Scientist: One arginine on the target stands out to me. It sits on a mostly greasy helical surface, and a glutamate on the binder pairs with its charge. The target is the DALR anticodon-binding domain-containing protein from Oenococcus oeni, and the binder is a 66-residue minibinder with three helices. Here are the two chains.
Target: TGVTFVDEEACPIVSRLSAYPEMIKRAWQLREPSIVAKYLLSLARDFNSYYAHTKILVNNEKMQSRLSLVQGVCSVLKSGLNLLGVSAPNQM
Starting binder: SKFREAYEEGKKSGDPRELAEYYFNKIESNEDFSWDDPDFLDGAILAVAFAYEFISELLKEIKKKL

In silico complex, binder last:
Amino acid sequence: TGVTFVDEEACPIVSRLSAYPEMIKRAWQLREPSIVAKYLLSLARDFNSYYAHTKILVNNEKMQSRLSLVQGVCSVLKSGLNLLGVSAPNQM
Amino acid sequence: SKFREAYEEGKKSGDPRELAEYYFNKIESNEDFSWDDPDFLDGAILAVAFAYEFISELLKEIKKKL
């Protein structure tokens, strides 16, 4: 069917994820690591808000889009933390 | 270092999501901080690190349900 399988509440997160490459380019051009930190904090806060208002673990037709979203957020947070020289338990 | 010690102590104390929310609120309520201040930058990074830990665990839970 044509039914949408995406949480509407995820739109701010998707938008921010799509901006990640340009954010990195700008941080590099300006030599300002705070740009990366500000972006990551904003992304994390956007996700916490989404998590607080969405039953993300209910296994329904949206679970695949939620998997993709969370994988994307994890990847960007990890990449950004690595760029700032911060070790995470799994990788750094 | 001060950042590493705070991160490791935070990991021992509980739920990474609650820790991340605590640090988000602490950063926003502290009007003495600025992005040019290394201590503020370290705090913001710590909050992101705790959020990453929470979100990594959440990813594992989603995969279990699929």
């Amino acid at each position: 069917t044509g039914v949408t399988f995406v949480d509407e509440e995820a739109c701010p997160i998707v938008s921010r994820l799509s901006a990640y490459p340009e954010m990195i380019k700008r941080a590099w051009q300006l030599r300002e690591p705070s740009i990366v930190a500000k972006y990551l904090l904003s992304l994390a806060r956007d996700f916490n808000s989404y998590y607080a208002h969405t039953k993300i673990l209910v296994n329904n037709e949206k679970m695949q889009s939620r998997l993709s979203l969370v994988q994307g957020v994890c990847s960007v947070l990890k990449s950004g933390l690595n760029l700032l020289g911060v070790s995470a338990p799994n990788q750094m | 270092s001060k950042f590493r010690e705070a991160y490791e102590e935070g990991k021992k104390s509980g739920d990474p999501r609650e820790l991340a929310e605590y640090y988000f609120n602490k950063i926003e309520s502290n009007e003495d901080f600025s992005w040019d201040d290394p201590d503020f930058l370290d705090g913001a990074i710590l909050a992101v690190a705790f959020a990453y830990e929470f979100i990594s665990e959440l990813l594992k839970e989603i995969k279990k349900k699929l």
What holds them together?

Colleague: The arginine is target Arg45, and its partner is binder Glu28. Most of the rest is oily. The binder's third helix carries Val48, Tyr52, Ile55, Leu58, Leu59 and Ile62 along a groove lined by target Leu41, Phe47, Val70, Cys74, Leu77 and Leu81. Both the structures and the effects of each change come from computation; nobody has measured them at the bench.

Scientist: Take the third helix first. The variant combines Tyr52→Val and Ile62→Glu. What do those residues do beforehand?

Colleague: Tyr52 lies against target Cys74, Leu77, Lys78, Leu81 and Ala88, while Ile62 nestles among target Ile56, Met63, Leu67 and Val70. The variant is predicted to be severely harmful, so the starting design stays. Neither new side chain is placed with any confidence. A likely reason is that valine is much smaller than tyrosine and glutamate brings charge into an oily pocket, though the pair can't be separated.

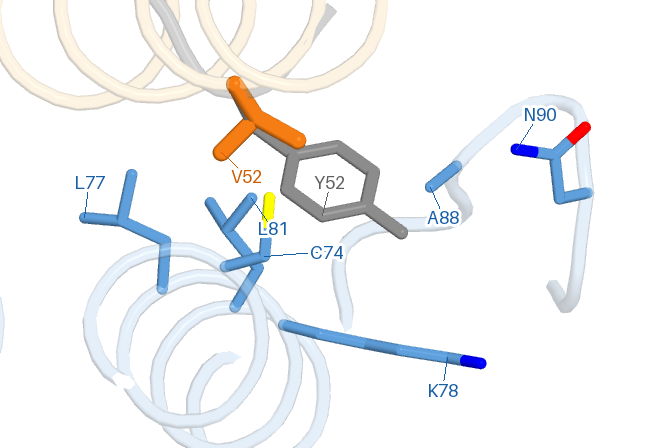
Tyr52→Val, with the variant laid onto the earlier design's pose: old side chain gray, new one orange, and target residues including Cys74, Leu77, Lys78 and Leu81 blue. Dashes in these pictures mark polar contacts in a single prediction; a bond that most other predictions lack is treated as absent in the text.

Scientist: What about Phe3→Trp on the first helix together with Phe24→Ile on the second?

Colleague: Phe3 rests on target Val86, and Phe24 covers target Leu41, Ala44 and Arg45. This variant outperforms the starting design in silico and becomes the best design so far. Trp3 still meets Val86, while Ile24 keeps Ala44 and Arg45 but lets go of Leu41. Tryptophan's larger surface may help at Val86, but the contacts don't really explain the gain, and the two changes can't be credited separately.

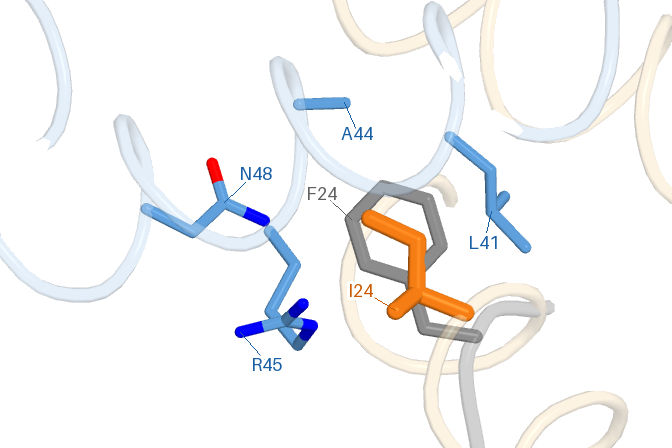
Phe24→Ile, with target Leu41, Ala44, Arg45 and Asn48.

Scientist: Now Glu53→Leu and Ile62→Leu, both on the third helix.

Colleague: Glu53 has no lasting contact with the target, and Ile62 still sits among target Ile56, Met63, Leu67 and Val70. Predicted affinity is about unchanged, so neither change is kept. Leu53 finds no partner either. Leu62 trades Ile56 for Leu57 and holds the other three, while Lys63 loses its contact with target Leu67. Leucine and isoleucine are similar in size and oiliness, which probably explains the small effect at 62.

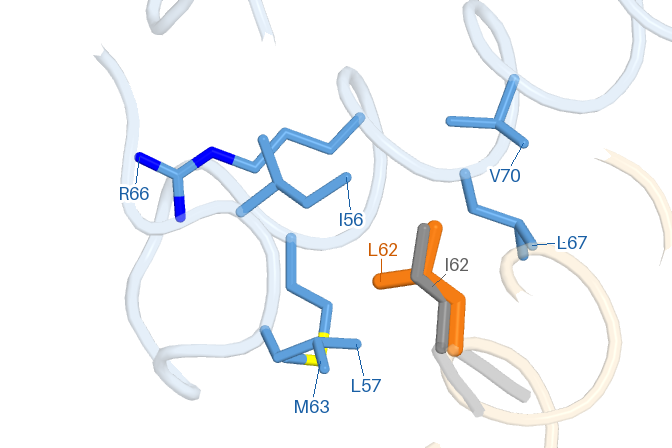
Ile62→Leu, with target Ile56, Leu57, Met63, Arg66, Leu67 and Val70.

Scientist: A larger set: Ala51→Glu, Phe54→Leu, Lys63→Trp and Leu66→Phe, running down to the binder's C-terminal end.

Colleague: Ala51 only grazes target Ala44 and Leu77. Phe54 stacks against target Phe47 and Tyr51, Lys63 lies on target Leu67, and Leu66 touches target Met63 and Leu67. The variant ranks far worse, and the best design so far is unchanged. None of the four new side chains has a trustworthy position. A charged, bulkier residue replacing Ala51 is one plausible problem and the lost aromatic ring at 54 another, but nothing here tells them apart.

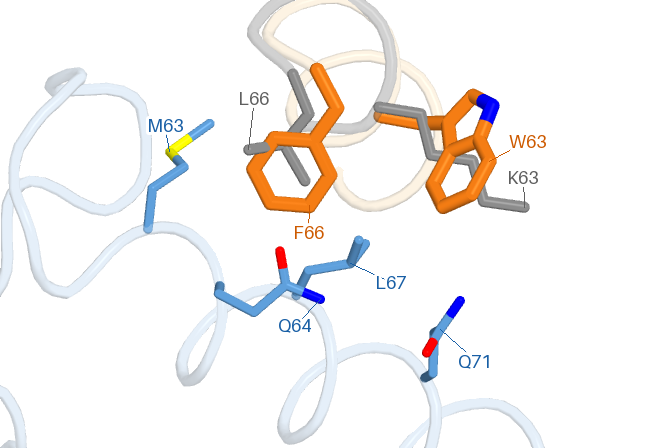
Leu66→Phe and Lys63→Trp, with target Met63, Gln64, Leu67 and Gln71.

Scientist: Phe54 again, this time Phe54→Ile, with Ile62→Val alongside.

Colleague: Phe54 faces target Phe47 and Tyr51, and Ile62 has its usual neighbors, target Ile56, Met63, Leu67 and Val70. The variant is predicted to be strongly harmful and is dropped. Ile54 holds nothing steadily, and Val62 keeps Leu67, adds Leu57 and loses the rest. Contacts also vanish between Ile24 and target Ala44, between Leu58 and target Ile56, and between the backbone of Lys65 and target Asn59. Isoleucine has no aromatic ring to offer Phe47 and Tyr51, which may be part of it.

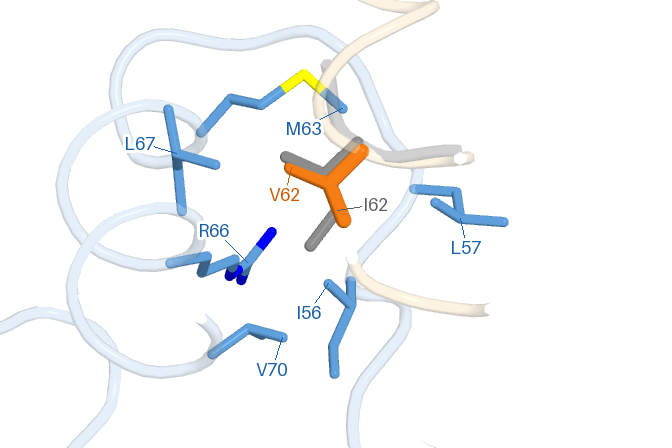
Ile62→Val, with target Ile56, Leu57, Met63, Arg66, Leu67 and Val70.

Scientist: Next, Glu28→Asp, Glu53→Leu, Ile55→Val and Leu66→Gln. That touches the arginine's partner.

Colleague: Glu28 makes the salt bridge with target Arg45, and Glu53 contacts nothing steadily. Ile55 packs among target Phe47, Val73 and Cys74, and Leu66 against target Met63 and Leu67. The variant ranks better, so all four changes carry forward into the new best design so far. Asp28 keeps the salt bridge, Leu53 now reaches target Met92, and Val55 retains its neighbors and adds Leu77. Gln66 hydrogen-bonds to target Gln64, though the backbone bond from Lys65 to Asn59 goes. An oily residue meeting Met92 may help, but the four changes came as a package.

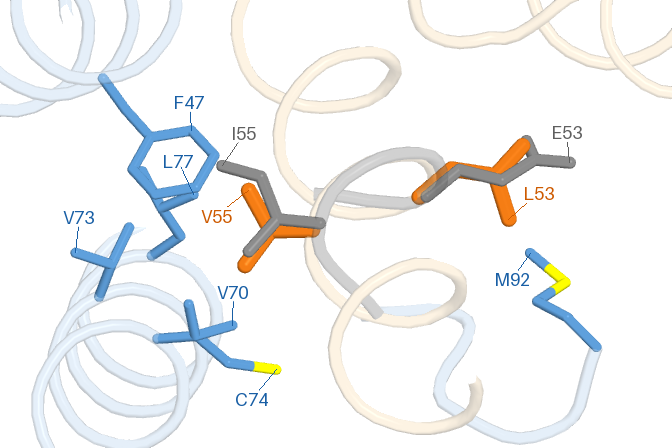
Ile55→Val and Glu53→Leu, with target Phe47, Val70, Val73, Cys74, Leu77 and Met92.

Scientist: From that design, consider Glu21→Leu on the second helix and Val48→Ala on the third.

Colleague: Glu21 makes marginal contact with target Asn48, while Val48 sits on target Leu40, Leu41 and Leu81. Together the changes are predicted to be harmless, with no gain to justify keeping them. Leu21 settles more firmly on Asn48, and Ala48 gives up Leu41. Arg17 also gains a hydrogen bond to Asn48, and Ala49 a contact with Leu81. Those additions may offset the smaller alanine.

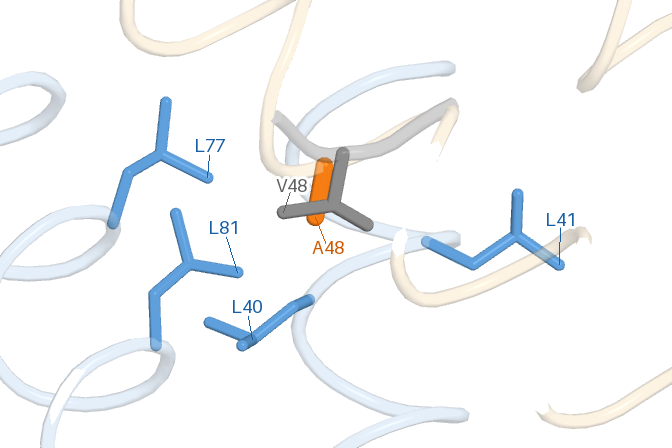
Val48→Ala, with target Leu40, Leu41, Leu77 and Leu81.

Scientist: And Ala20→Pro, Tyr52→Ala, Leu58→Gly and Leu59→Pro?

Colleague: Ala20 only brushes target Asn48. Tyr52 now spans target Cys74, Leu77, Lys78, Leu81, Ala88, Pro89 and Asn90. Leu58 meets target Phe47, Tyr51 and Leu57, and Leu59 meets target Val70, Gln71 and Cys74. Predicted affinity drops sharply, and the best design so far stands. No new residue is confidently placed. Proline and glycine both tend to disrupt helices, so the binder's own shape may suffer along with its contacts.

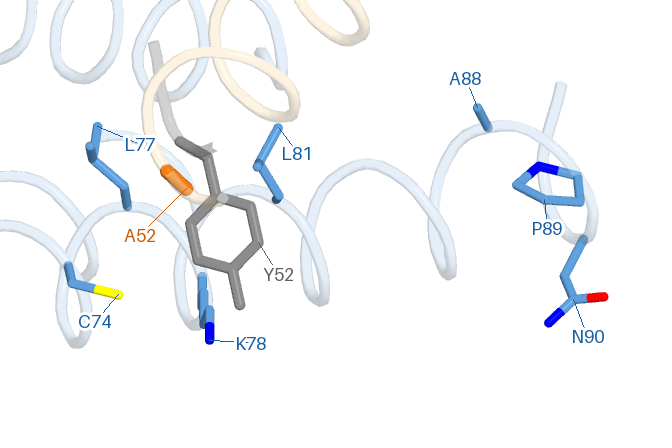
Tyr52→Ala, with target residues including Cys74, Leu77, Lys78, Leu81 and Pro89.

Scientist: A milder pair on the second helix: Arg17→Gln and Ile27→Val.

Colleague: Arg17 lies along target Tyr51, and Ile27 touches target Leu41. The variant underperforms the best design so far in silico and isn't carried on. Gln17 scarcely reaches Tyr51, whereas Val27 still meets Leu41. Glutamine is shorter than arginine, which could account for the weaker contact, but the loss can't be pinned on either change.

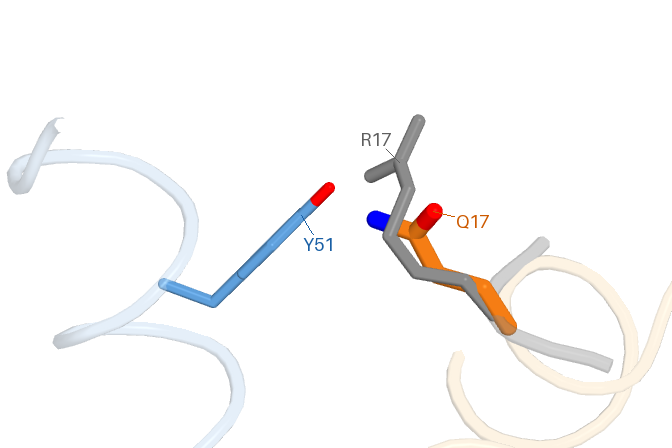
Arg17→Gln, with target Tyr51.

Scientist: Does methionine suit the site? This variant has Ile24→Met, Ile27→Val, Tyr52→Met and Ser56→Gly.

Colleague: Ile24 covers target Ala44 and Arg45, Ile27 touches target Leu41, and Tyr52 has its broad patch from Cys74 to Asn90. Ser56 is only marginally near target Cys74. The result ranks worse, so nothing changes. Met24 keeps both neighbors, but Val27 just skims Leu41 and Arg45, Met52 holds only Leu77 and Lys78, and Gly56 has no steady contact. Trp35 also loses Leu41, and Val55 loses Leu77. Methionine has no ring to spread over the patch at 52, a likely contributor among several.

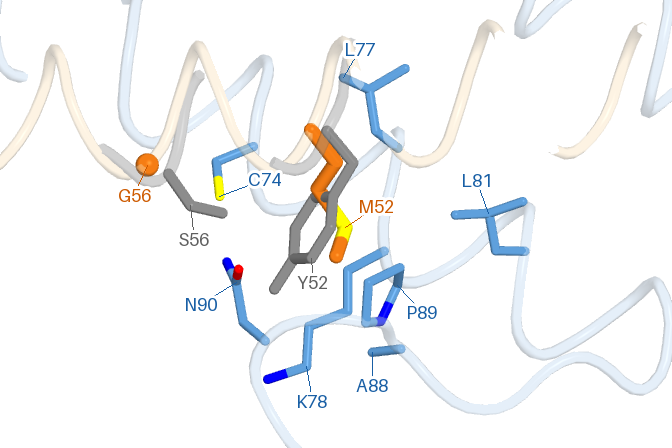
Tyr52→Met and Ser56→Gly, with target residues including Cys74, Leu77, Lys78, Leu81 and Ala88.

Scientist: Now more aromatics: Arg17→Phe, Glu21→Gln, Ile62→Tyr and Lys65→Phe.

Colleague: Arg17 sits on target Tyr51, and Glu21 is at the margin of target Asn48. Ile62 packs on target Ile56, Leu67 and Val70, and Lys65 lies on target Leu57 while its side chain bonds to that residue's backbone. The prediction is essentially level with the best design so far, which remains in place. Phe17 touches Asn48 and Tyr51, and Gln21 hydrogen-bonds to Asn48. Tyr62 bonds to the backbone of Ile56 and adds Leu57, Met63 and Arg66 to its neighbors. Phe65 loses the hydrogen bond but covers Leu57, Asn59 and Met63. Why so much added contact brings no predicted gain isn't clear from the contacts.

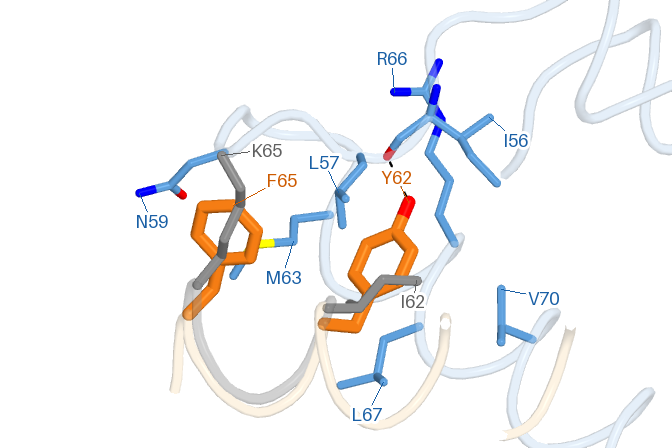
Ile62→Tyr and Lys65→Phe, with target residues including Ile56, Leu57, Met63, Leu67 and Val70.

Scientist: Then Ile24→Tyr with Ile62→Gly.

Colleague: Ile24 rests on target Ala44 and Arg45, and Ile62 on target Ile56, Leu67 and Val70. The pair is predicted to be harmful and is set aside. Tyr24 actually gains Leu41 and Asn48, plus a hydrogen bond from its backbone to Arg45. Gly62 has only fleeting contact with Leu57, Met63 and Leu67, and Arg17 loses Tyr51. Glycine has no side chain to fill the pocket at 62, which may outweigh the gains at 24.

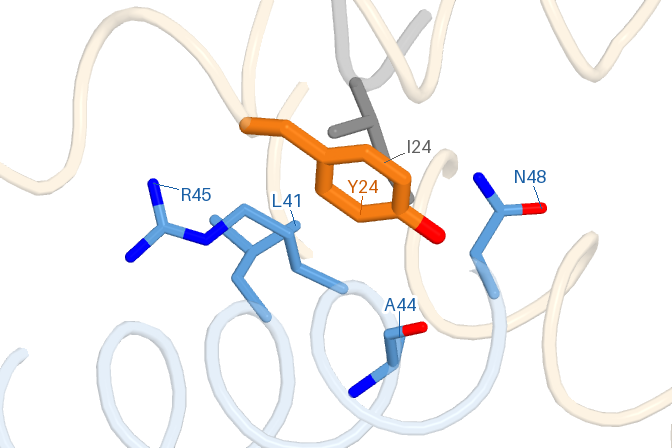
Ile24→Tyr, with target Leu41, Ala44, Arg45 and Asn48.

Scientist: Next come Lys11→Arg, Phe54→Tyr, Val55→Leu and Glu57→Tyr.

Colleague: Lys11 has no steady contact, and Glu57 barely meets target Met92. Phe54 lies on target Phe47 and Tyr51, and Val55 on target Phe47, Val73, Cys74 and Leu77. Predicted affinity decreases, and the best design so far holds. Arg11 grazes Gln91, and Tyr57 touches nothing steadily. Tyr54 trades Tyr51 for Asn48, with a hydrogen bond, while Leu55 loses Leu77. The bulkier leucine may fit less well at 55, but that's only one candidate.

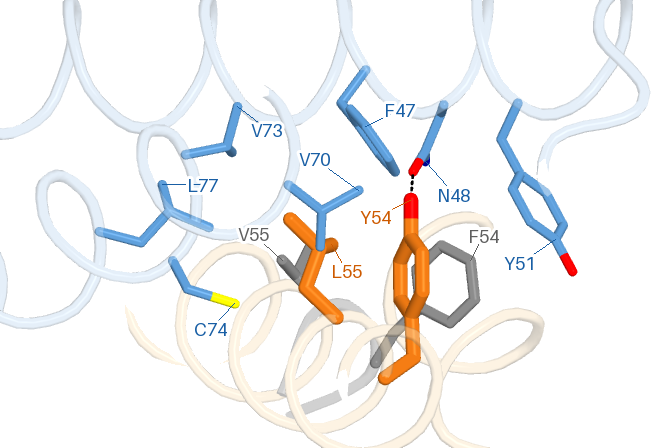
Val55→Leu and Phe54→Tyr, with target residues including Phe47, Asn48, Tyr51, Cys74 and Leu77.

Scientist: What if position 52 becomes acidic? Here it's Tyr52→Asp, Lys60→Arg, Ile62→Val and Lys65→Arg.

Colleague: Tyr52 spans target Cys74 through Asn90, and Lys60 is marginal to target Met92. Ile62 holds target Ile56, Leu67 and Val70, and Lys65 holds Leu57. This one is predicted to be harmless overall, but no better, so it isn't adopted. Asp52 keeps Leu77 and Leu81 and forms a salt bridge with Lys78. Arg60 has no steady contact, Val62 keeps only Leu67, and Arg65 preserves both interactions with Leu57. The opposite charges of Asp52 and Lys78 plausibly make up for some of the lost tyrosine surface.

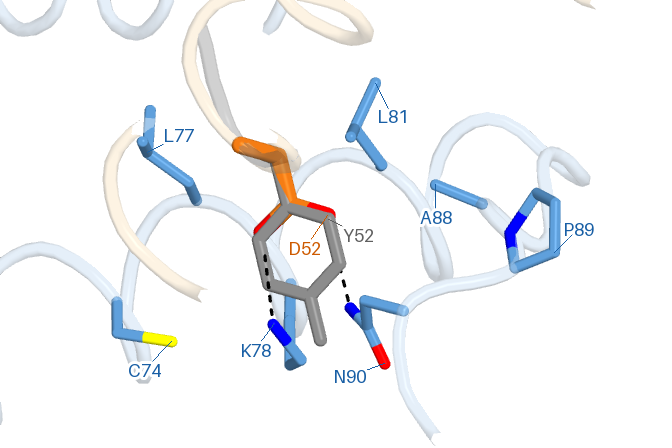
Tyr52→Asp, with target residues including Cys74, Leu77, Lys78, Leu81 and Ala88.

Scientist: And Glu21→Ile, Ile24→Thr, Tyr52→His and Phe54→Tyr?

Colleague: Glu21 hardly meets target Asn48, Ile24 covers target Ala44 and Arg45, Tyr52 has its wide patch, and Phe54 faces target Phe47 and Tyr51. The variant neither gains nor loses appreciably in the predictions, and the best design so far stays. Ile21 packs on Asn48, while Thr24 keeps only Arg45. His52 retains Cys74, Leu77, Lys78 and Leu81, and Tyr54 keeps Phe47 and hydrogen-bonds to Asn48. Both 52 and 54 still carry aromatic rings, which may be why the set is tolerated.

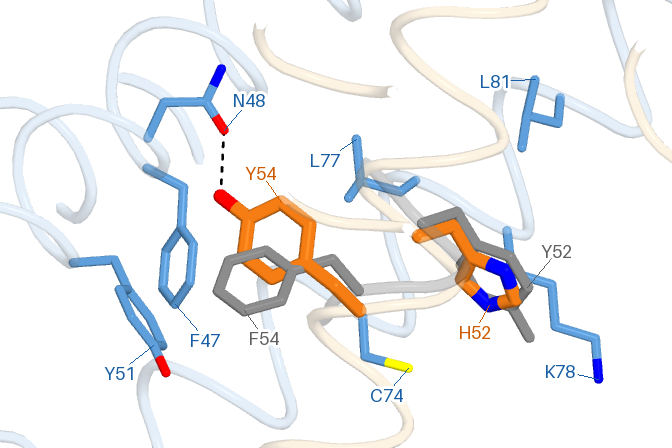
Tyr52→His and Phe54→Tyr, with target residues including Phe47, Asn48, Tyr51, Cys74 and Lys78.

Scientist: Consider Arg4→Lys, Lys11→Leu, Leu59→Phe and Glu61→Asp.

Colleague: Arg4 is marginal to target Gly85 and Val86, Lys11 is free, and Glu61 barely meets target Leu57. Leu59 is the buried one, against target Val70, Gln71 and Cys74. The variant ranks worse and is discarded. Lys4 shifts to a faint contact with Met92, Leu11 remains free, and Asp61 is as marginal as before. Phe59 gains Leu67 but loses Cys74. The larger ring may crowd position 59, though the other changes can't be ruled out.

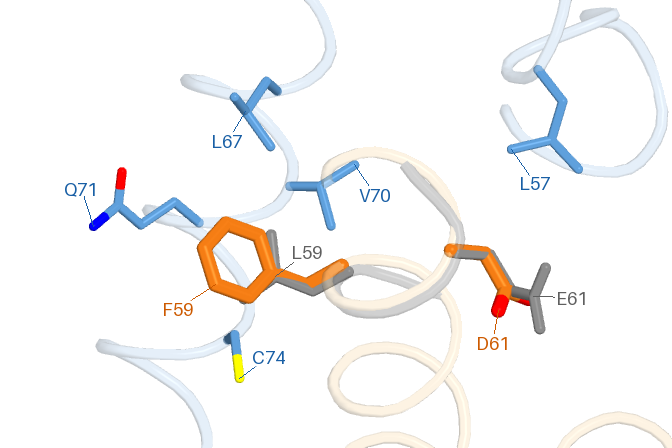
Leu59→Phe and Glu61→Asp, with target Leu57, Leu67, Val70, Gln71 and Cys74.

Scientist: How does Arg17→His with Val55→Trp fare?

Colleague: Arg17 lies on target Tyr51, and Val55 fits among target Phe47, Val73, Cys74 and Leu77. The pair underperforms in silico, leaving the best design so far as it was. His17 keeps Tyr51. Trp55 keeps Phe47 and gains Tyr51, Ile56, Val70 and a hydrogen bond to Asn48, but abandons Val73, Cys74 and Leu77. Tryptophan is probably too large for valine's place.

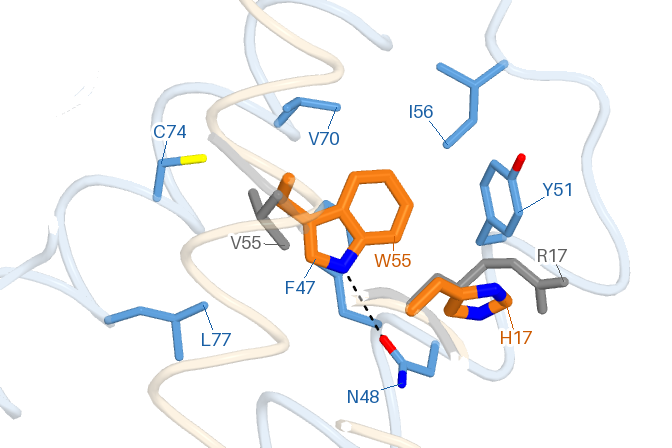
Val55→Trp and Arg17→His, with target residues including Phe47, Asn48, Tyr51, Val70 and Cys74.

Scientist: So which design stands as the overall best?

Colleague: The one carrying Phe3→Trp, Phe24→Ile, Glu28→Asp, Glu53→Leu, Ile55→Val and Leu66→Gln. It ranks far better than the starting design in the predictions.
Best design: SKWREAYEEGKKSGDPRELAEYYINKIDSNEDFSWDDPDFLDGAILAVAFAYLFVSELLKEIKKKQ

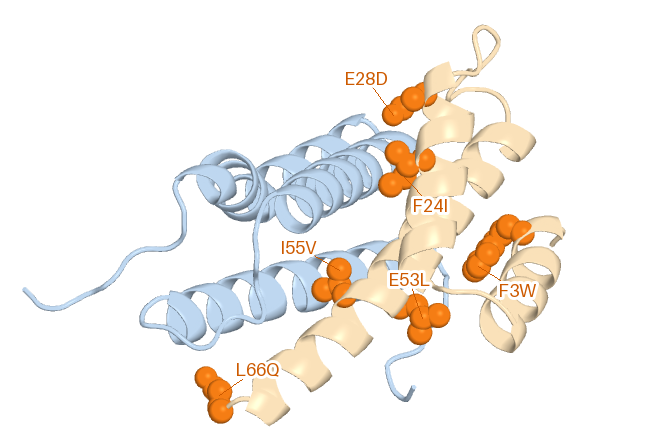
The whole final complex, target pale blue and binder pale orange, with the side chains that differ from the start shown as orange spheres.

Scientist: What does this target want from a binder, then?

Colleague: The predictions favor a third helix with an oily face. Position 54 wants an aromatic ring: both variants without one fall far behind, while tyrosine gives mixed results. Position 55 favors valine, with leucine and tryptophan both in weaker variants. Position 59 favors leucine. At 62, leucine, valine or tyrosine can be tolerated, but glutamate and glycine appear only in losing sets.

Scientist: And position 52, and the arginine?

Colleague: Tyrosine covers the most surface at 52. Histidine, or aspartate facing target Lys78, can hold level, while valine, alanine and methionine appear only in poorer variants. Near target Arg45, an acid at 28 keeps the salt bridge, and isoleucine at 24 serves well. Position 21 is forgiving. The predictions also advise against proline or glycine within the helices. Most of these changes came in groups, so each lesson is a lead to test singly, and real binding remains unknown.